# Side-chain swaps in an antibody Fv modelled against a DUF721 protein

The target was a DUF721 domain-containing protein from Hydrogenophaga sp., of which this sequence may be a single domain.

Target: MAVPRTPGCFSLQEAVGAAPALAQLRERADASRRCLELVRPMLPPGLRQQVLAGPIGDGEWCLLVSHAAAAAKLRQLVPAMCDALHANGAQVSAIRIKVQTVGR

Starting Fv: VH: EVQLVESGGGLVQPGGSLRLSCAASGYISKFSGINWVRQAPGKGLEWVGWISTGSRRATYAADFKRRFTFSLDTSKSTAYLQMNSLRAEDTAVYYCAKPGSFDFSGKTTLEVWGQGTLVTVSS VL: DIQMTQSPSSLSASVGDRVTITCSASQDISSVLNWYQQKPGKAPKVLIYFASSLESGVPSRFSGSGSGTDFTLTISSLQPEDFATYYCQQGYIFPWTFGQGTKVEIK

In silico complex, binder last:
Amino acid sequence: MAVPRTPGCFSLQEAVGAAPALAQLRERADASRRCLELVRPMLPPGLRQQVLAGPIGDGEWCLLVSHAAAAAKLRQLVPAMCDALHANGAQVSAIRIKVQTVGR
Amino acid sequence: EVQLVESGGGLVQPGGSLRLSCAASGYISKFSGINWVRQAPGKGLEWVGWISTGSRRATYAADFKRRFTFSLDTSKSTAYLQMNSLRAEDTAVYYCAKPGSFDFSGKTTLEVWGQGTLVTVSS
Amino acid sequence: DIQMTQSPSSLSASVGDRVTITCSASQDISSVLNWYQQKPGKAPKVLIYFASSLESGVPSRFSGSGSGTDFTLTISSLQPEDFATYYCQQGYIFPWTFGQGTKVEIK
Repeated sequence: MAVPRTPGCFSLQEAVGAAPALAQLRERADASRRCLELVRPMLPPGLRQQVLAGPIGDGEWCLLVSHAAAAAKLRQLVPAMCDALHANGAQVSAIRIKVQTVGR
Repeated sequence: EVQLVESGGGLVQPGGSLRLSCAASGYISKFSGINWVRQAPGKGLEWVGWISTGSRRATYAADFKRRFTFSLDTSKSTAYLQMNSLRAEDTAVYYCAKPGSFDFSGKTTLEVWGQGTLVTVSS
Repeated sequence: DIQMTQSPSSLSASVGDRVTITCSASQDISSVLNWYQQKPGKAPKVLIYFASSLESGVPSRFSGSGSGTDFTLTISSLQPEDFATYYCQQGYIFPWTFGQGTKVEIK
């Protein structure tokens, strides 16, 4: 079952301890955050604040950005980002860059 | 489970060359890469560099870039460190190491190490 | 290059003592900091990765903390098998660099 099935039904501690599916989602979120921290130093300063960690799984990692221009800049960095991730043991075969409209 | 075994160390004169091997159990192509780390007798650890198993690109710490070359032979599940123009200060135990496997948890560390092989550069 | 400075260089302690080792980076490395234990004649063994995550099979008396430039490894109750040399290592920016090591000796 996916986290969260019924908002407010479980405490975070209960949800994590009670469900293997919730533990897996937490692991994926942690892995995505760590991937972002590993690539963040190679991003230009202006770009760093426009990037959010997205879904990760099956060898794919998604980066979320707010603008198409930022996405274009990130795509140029994908080879370097893959190298940094691989050096740290992340077996990410593809980085997907998606433009996500916040609050719309 | 995964094991790394270095070999090829020994005594060599200054200016000489030596090739170290790092044999991996299983398939080296399943790793993300192989790192080389050395330790001079009684001293700390020094990262020499790494090679990606996918892209075959290598990164070297500056002191080694012109004298050391990494390579892979995936059919033999083996990584190599070619050392040229050896100097007395290159005397060390040389380790190969790999990052942990990453599916969801992510590991940013050198999880599996070989036993090391001693290189002595002396007249 | 990012320089990693450990403190102290060595310490003497008794079984049961709480031991704290610090590691400082010359610039921000986020939380991309690992800790290794090395015994004489052996390869290093990872204890902590990503500053505070405990490697599988490592006893819970080991813990790590910190972010940015200042990091700490703590052994809450030293055991006979913990007498070793400990290294921190940053994996944030190439070239990766290690601290000079901290030797923990029996008092």

The site joined two helical stretches, E27 to P41 and P79 to N88, with the loop that begins at G89. Charged residues such as R34, E37 and D83 lay beside nonpolar ones such as L38 and A87.

Binder residues are marked HC (heavy chain) or LC (light chain), and unmarked residues are the target's. Numbering is sequential along each chain and follows no antibody scheme. All structures and binding effects were computed, and none was tested by experiment.

## Round 1: HC W50F

HC W50, in CDR-H2, lay against H86 and A87. Set against the starting design, the variant came out ahead in predicted affinity and became the running best.

Phenylalanine kept both contacts, while hydrogen bonds appeared from HC S52 to H86, HC S55 to D83 and HC R57 to the P79 backbone. The smaller ring may have let the loop settle against the helix.

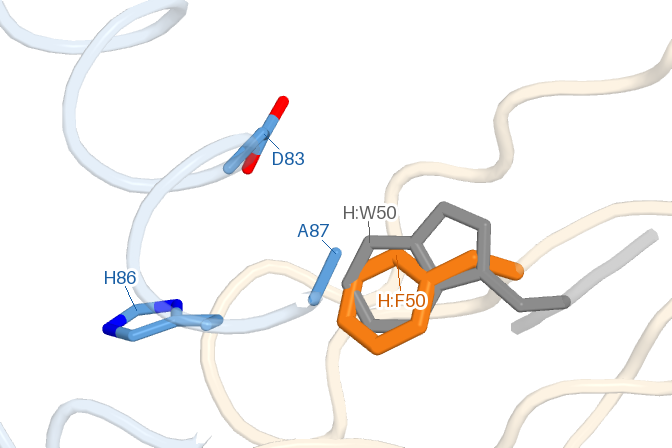
HC W50F near D83, H86 and A87, with the old side chain gray, the new one orange and target residues blue. In every panel, a dashed line is a polar contact in that particular model; the text goes by what most predictions agree on, which may be fewer bonds.

## Round 2: HC F50L

This swap replaced the new ring on H86 and A87 with leucine. Predicted affinity fell steeply.

No reliable bound arrangement emerged. Since both tryptophan and phenylalanine had been accommodated, the position probably needed a flat aromatic face as well as nonpolar character.

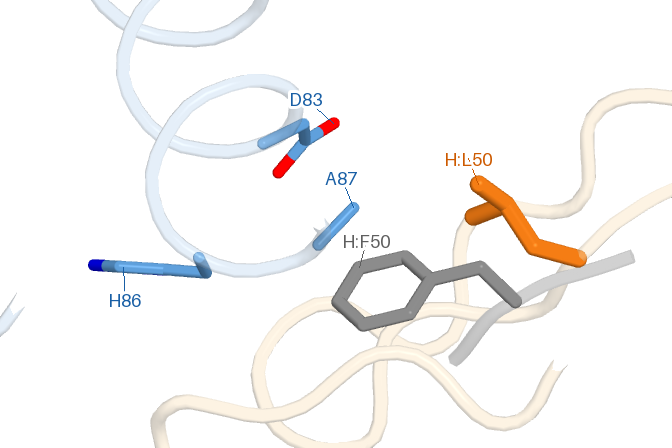
HC F50L near D83, H86 and A87.

## Round 3: HC R57Y

HC R57, also in CDR-H2, formed a salt bridge with D83, hydrogen-bonded to the P79 backbone and rested on both residues. The tyrosine variant was predicted to bind far less favorably than the running best.

The complex could not be modelled with confidence. Tyrosine removed the charge and introduced a broad, rigid ring, and this round could not separate the two effects.

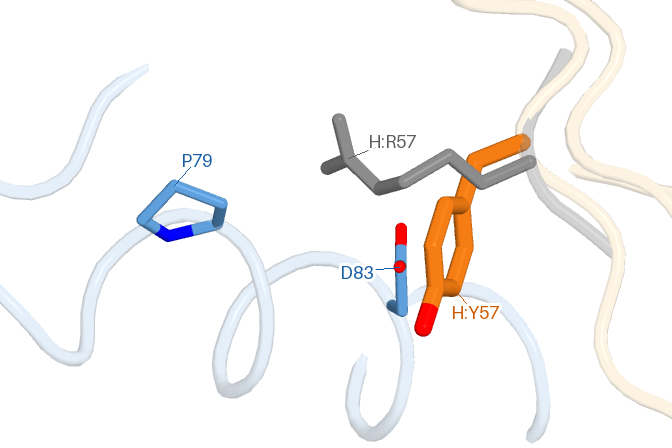
HC R57Y, laid onto the earlier pose, near P79 and D83.

## Round 4: HC F31K

HC F31, in CDR-H1, only grazed Q91. The computed result for lysine was a gain in binding, and the swap was carried forward.

HC K31 lay along H86, Q91 and S93 and hydrogen-bonded to S93, while HC S52 gained a bond to D83. HC K30 lost its backbone bond to Q91, and HC S32 lost its bond and packing with H86. A flexible chain with a polar tip apparently suited this polar surface well enough to repay those losses.

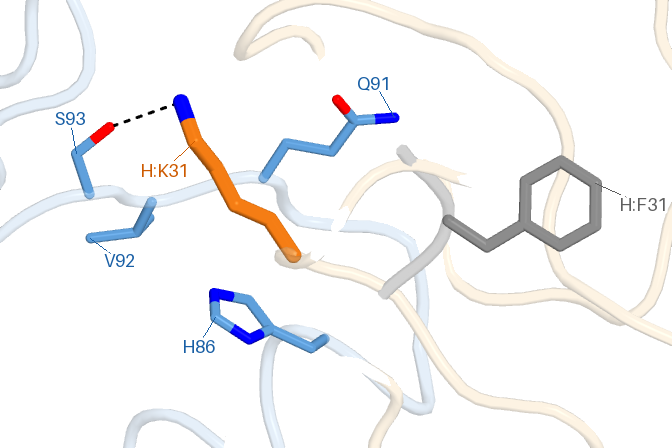
HC F31K near H86, Q91, V92 and S93, with the old binder laid onto the new pose.

## Round 5: HC R57I

Isoleucine replaced the arginine that paired with D83. Predicted binding moved neither up nor down, and the running best stood.

HC I57 scarcely reached D83, so the salt bridge appeared dispensable in this design. In hindsight, tyrosine's bulk or shape was a likelier problem in round 3 than the missing charge.

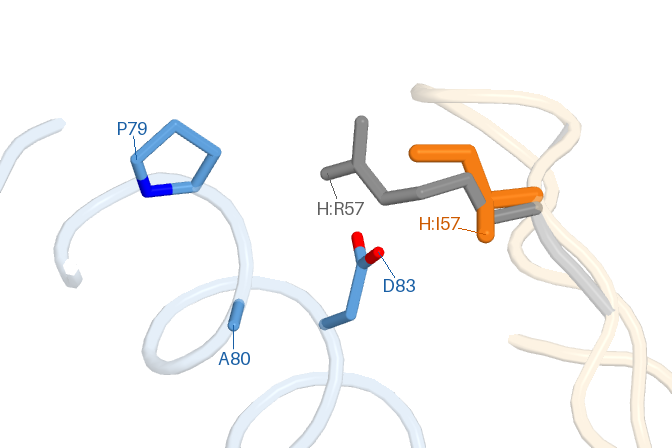
HC R57I near P79, A80 and D83.

## Round 6: LC F50V

LC F50, in CDR-L2, covered R34, E37 and L38. The valine variant came out far behind the running best in predicted affinity.

Valine reached only R34, and the Fv shifted on the target. New contacts formed with G89 and Q91, but HC K31 no longer lay on H86, Q91 or S93. The ring had probably braced the whole binding orientation.

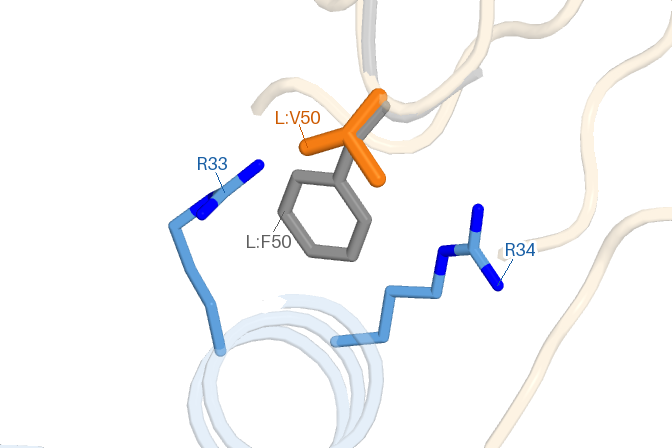
LC F50V near R33 and R34, with the old binder laid onto the new pose.

## Round 7: HC S32G

HC S32, in CDR-H1, by now only brushed H86. With glycine there, predicted affinity was preserved, and the swap was not kept.

The contact remained marginal, suggesting that the serine hydroxyl had been contributing little.

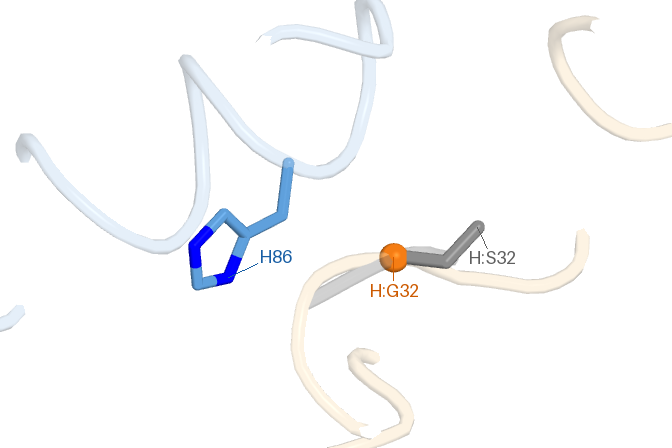
HC S32G near H86.

## Round 8: HC S29L + HC G33L

In CDR-H1, HC S29 had slight contact with Q91, and HC G33 with H86. Modelled binding was far less favorable for the double variant than for the running best.

The variant had no dependable docked structure. Either leucine could have crowded the interface or distorted the loop, and their effects could not be told apart.

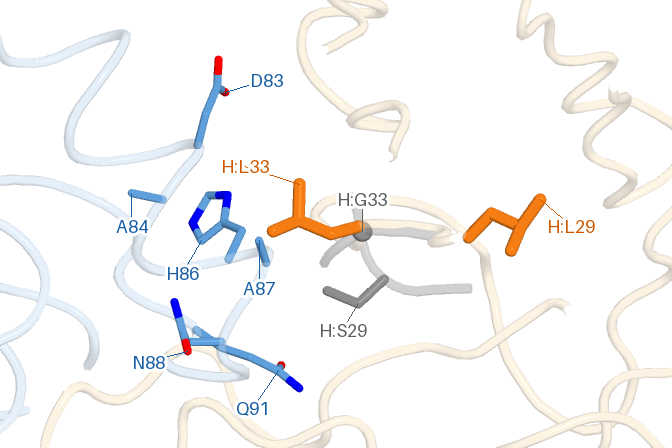
HC S29L + HC G33L, laid onto the earlier pose, near H86, A87, N88 and Q91.

## Round 9: HC G33D

The glycine at the edge of H86 was now changed alone. The computed result was a large loss of binding relative to the running best.

Again the model found no convincing placement. Both variants with a side chain here, one nonpolar and one acidic, had fared badly, pointing to limited space or a backbone shape that required glycine.

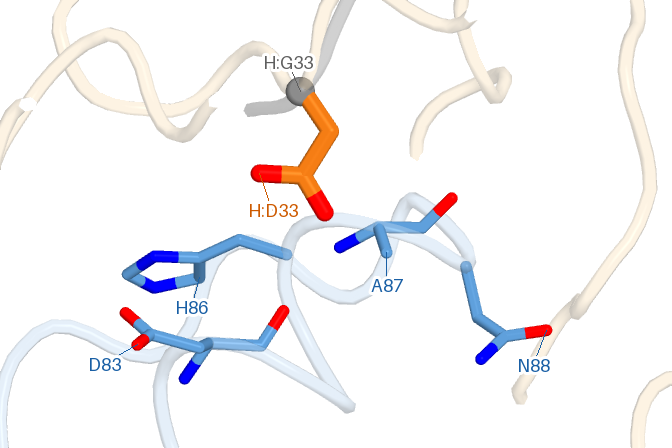
HC G33D, laid onto the earlier pose, near D83, H86, A87 and N88.

## Round 10: HC T109S

HC T109, in CDR-H3, lightly touched N88. Serine left predicted binding about level, and the running best was unchanged.

HC S109 made no persistent target contact, so the lost methyl group was probably peripheral to recognition.

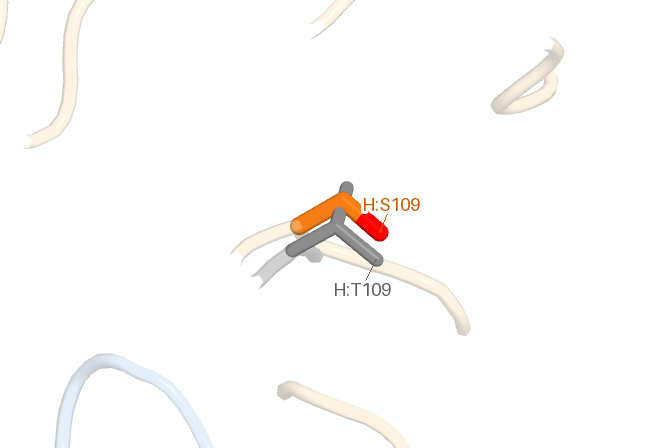
HC T109S, with no target residue close enough to be drawn.

## Round 11: LC F50L

Leucine was tried in place of the ring spanning R34, E37 and L38. Its predicted affinity came out far behind that of the running best.

The Fv moved, leaving LC L50 on E27 and D30, and HC K31 again lost its packing. Two aliphatic replacements had now failed to hold the orientation, suggesting that this helix face called for a broad ring.

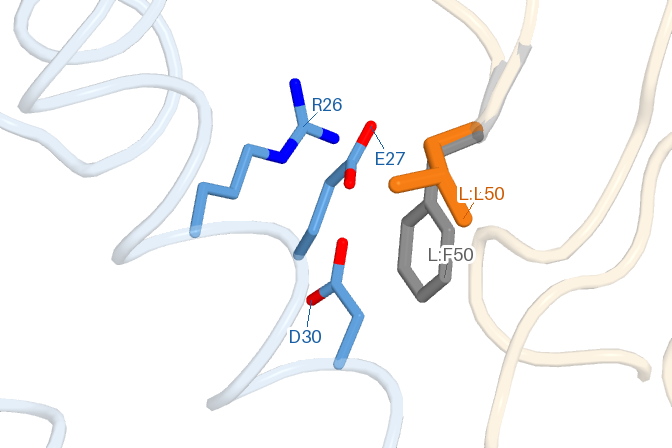
LC F50L near R26, E27 and D30, with the old binder laid onto the new pose.

## Round 12: HC R57K + HC P99Y

HC R57 paired with D83, while HC P99, in CDR-H3, sat against N88 and G89. With both swaps made, predicted affinity dropped sharply.

No trustworthy complex was obtained. Because position 57 had tolerated isoleucine, replacing the compact proline with tyrosine was the more plausible cause, although neither swap was tested alone.

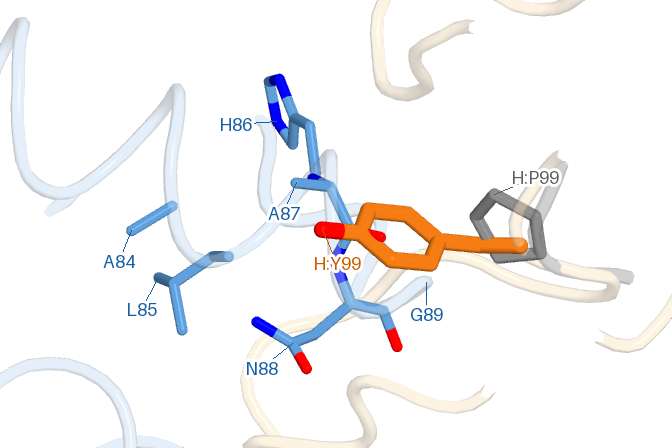
HC P99Y, laid onto the earlier pose, near H86, A87, N88 and G89.

## Round 13: LC G91N

LC G91, in CDR-L3, made only faint contact with L38 and N88. The asparagine variant was predicted to bind more favorably and became the running best.

LC N91 hydrogen-bonded to N88, and LC V32 gained contact with E37. An amide can both donate and accept hydrogen bonds, which likely made it a good partner for the target's asparagine.

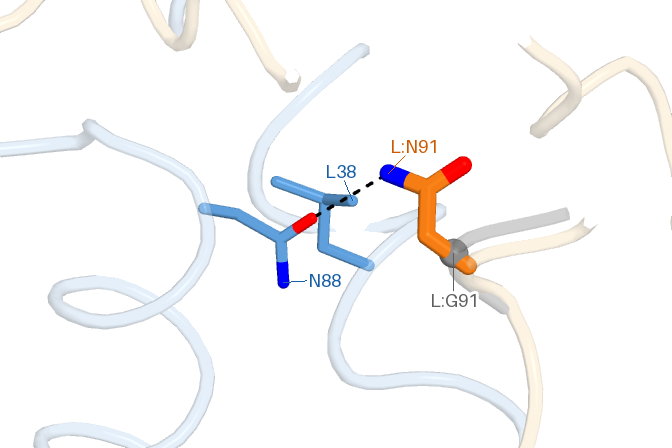
LC G91N near L38 and N88.

## Round 14: HC F104Y

HC F104, in CDR-H3, rested on R28 and I56. The computed result for tyrosine was parity with the running best, and the swap was set aside.

HC Y104 kept those contacts, added A31 and G57, and hydrogen-bonded to R28. The richer contacts did not explain the unchanged outcome.

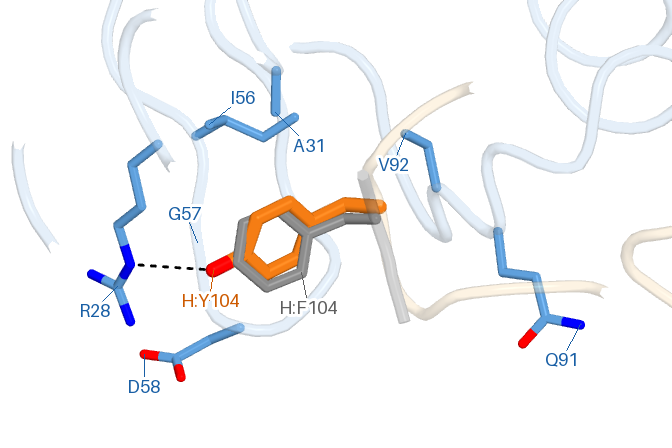
HC F104Y near R28, A31, I56 and G57.

## Round 15: HC F104Y + HC L110R

The same swap of the ring on R28 and I56 was paired with one at HC L110, a CDR-H3 residue with no lasting target contact. Predicted binding moved upward, and both swaps were carried forward.

In a shifted pose, HC Y104 lay on R28, I56, G57 and D58, with a backbone-to-backbone hydrogen bond to R28 and another bond to D58. HC K31 traded its S93 bond for a backbone bond to Q91 and reached V92. HC P99 moved from N88 to A87, and HC S52 lost its bond to D83.

HC R110 itself made no stable contact. Since tyrosine alone had been neutral, arginine may have acted indirectly, perhaps through loop shape, but it was never tried without the tyrosine.

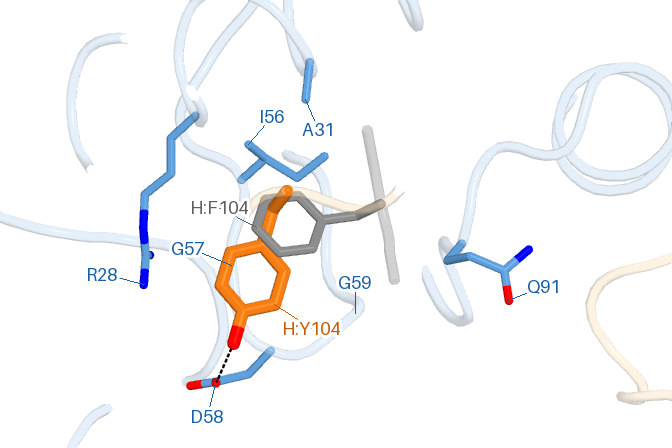
HC F104Y near R28, I56, G57 and D58.

## Round 16: HC S52A

HC S52, in CDR-H2, was now barely in contact with D83. The alanine variant came out even in predicted affinity and was not retained.

HC A52 packed against D83. With the serine's hydrogen bond already gone, removing the hydroxyl presumably cost little.

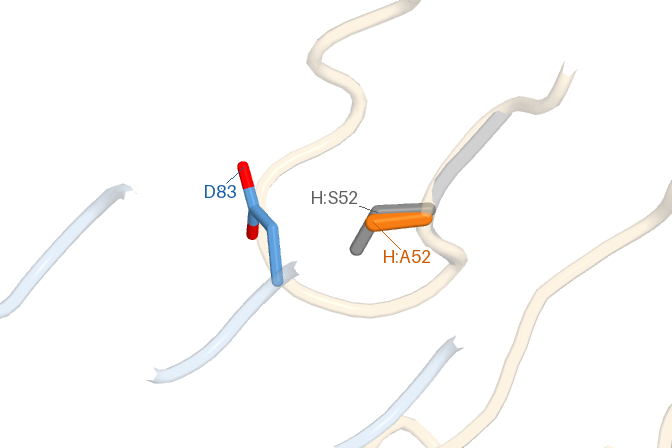
HC S52A near D83.

## Round 17: HC S52D + HC F102Y

HC S52 bordered D83. HC F102, in CDR-H3, nestled among A31, R34, L38, G89 and A90, its backbone hydrogen-bonded to those of G89 and Q91. With both swaps made, predicted affinity declined, and the running best stood.

HC D52 bonded to H86 but placed a negative charge beside D83. HC Y102 kept the backbone bonds yet lost A31, R34 and L38, and the HC Y104 bond to D58 and two light-chain contacts with E37 also disappeared. Charge repulsion, poorer ring packing or both could have been responsible.

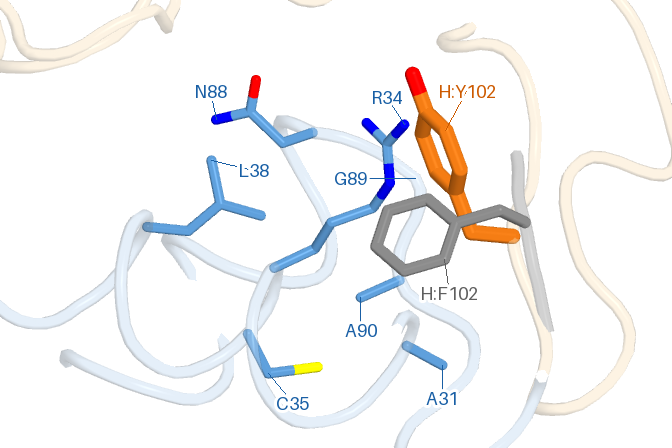
HC F102Y near A31, R34, L38, G89 and A90.

## What the predictions favored at this site

The best design overall came from round 15. It carried HC F31K + HC W50F + HC F104Y + HC L110R + LC G91N, had a confidently modelled interface, and was predicted to bind far better than the starting Fv.

Final Fv: VH: EVQLVESGGGLVQPGGSLRLSCAASGYISKKSGINWVRQAPGKGLEWVGFISTGSRRATYAADFKRRFTFSLDTSKSTAYLQMNSLRAEDTAVYYCAKPGSFDYSGKTTREVWGQGTLVTVSS VL: DIQMTQSPSSLSASVGDRVTITCSASQDISSVLNWYQQKPGKAPKVLIYFASSLESGVPSRFSGSGSGTDFTLTISSLQPEDFATYYCQQNYIFPWTFGQGTKVEIK

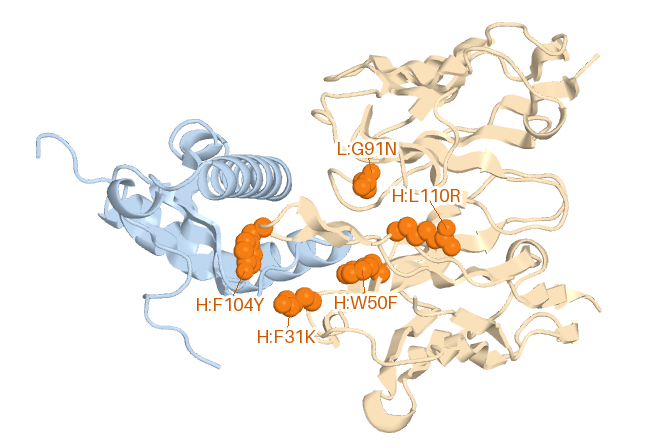
The final complex, with the target pale blue, the binder pale orange and side chains that differ from the start as orange spheres.

The predictions favored aromatic rings on the helices: LC F50 over R34 and L38, and HC F50 against A87, where phenylalanine surpassed tryptophan. A further ring, HC F102, lay between the first helix and the G89 loop, pairing with that loop's backbone.

Around these rings they favored polar partners, namely flexible HC K31 along H86 and Q91 to S93, and the LC N91 amide at N88. HC Y104, reaching R28 and D58, was advantageous only alongside HC R110. HC positions 32, 52 and 109 tolerated smaller residues, and HC 57 could give up its salt bridge for isoleucine.

The models argued against aliphatic residues at position 50 of either chain, tyrosine at HC 57 and replacement of HC G33. Less certainly, since the evidence came from paired swaps, they also disfavored bulk at HC 99, tyrosine at HC 102 and an acidic side chain facing D83.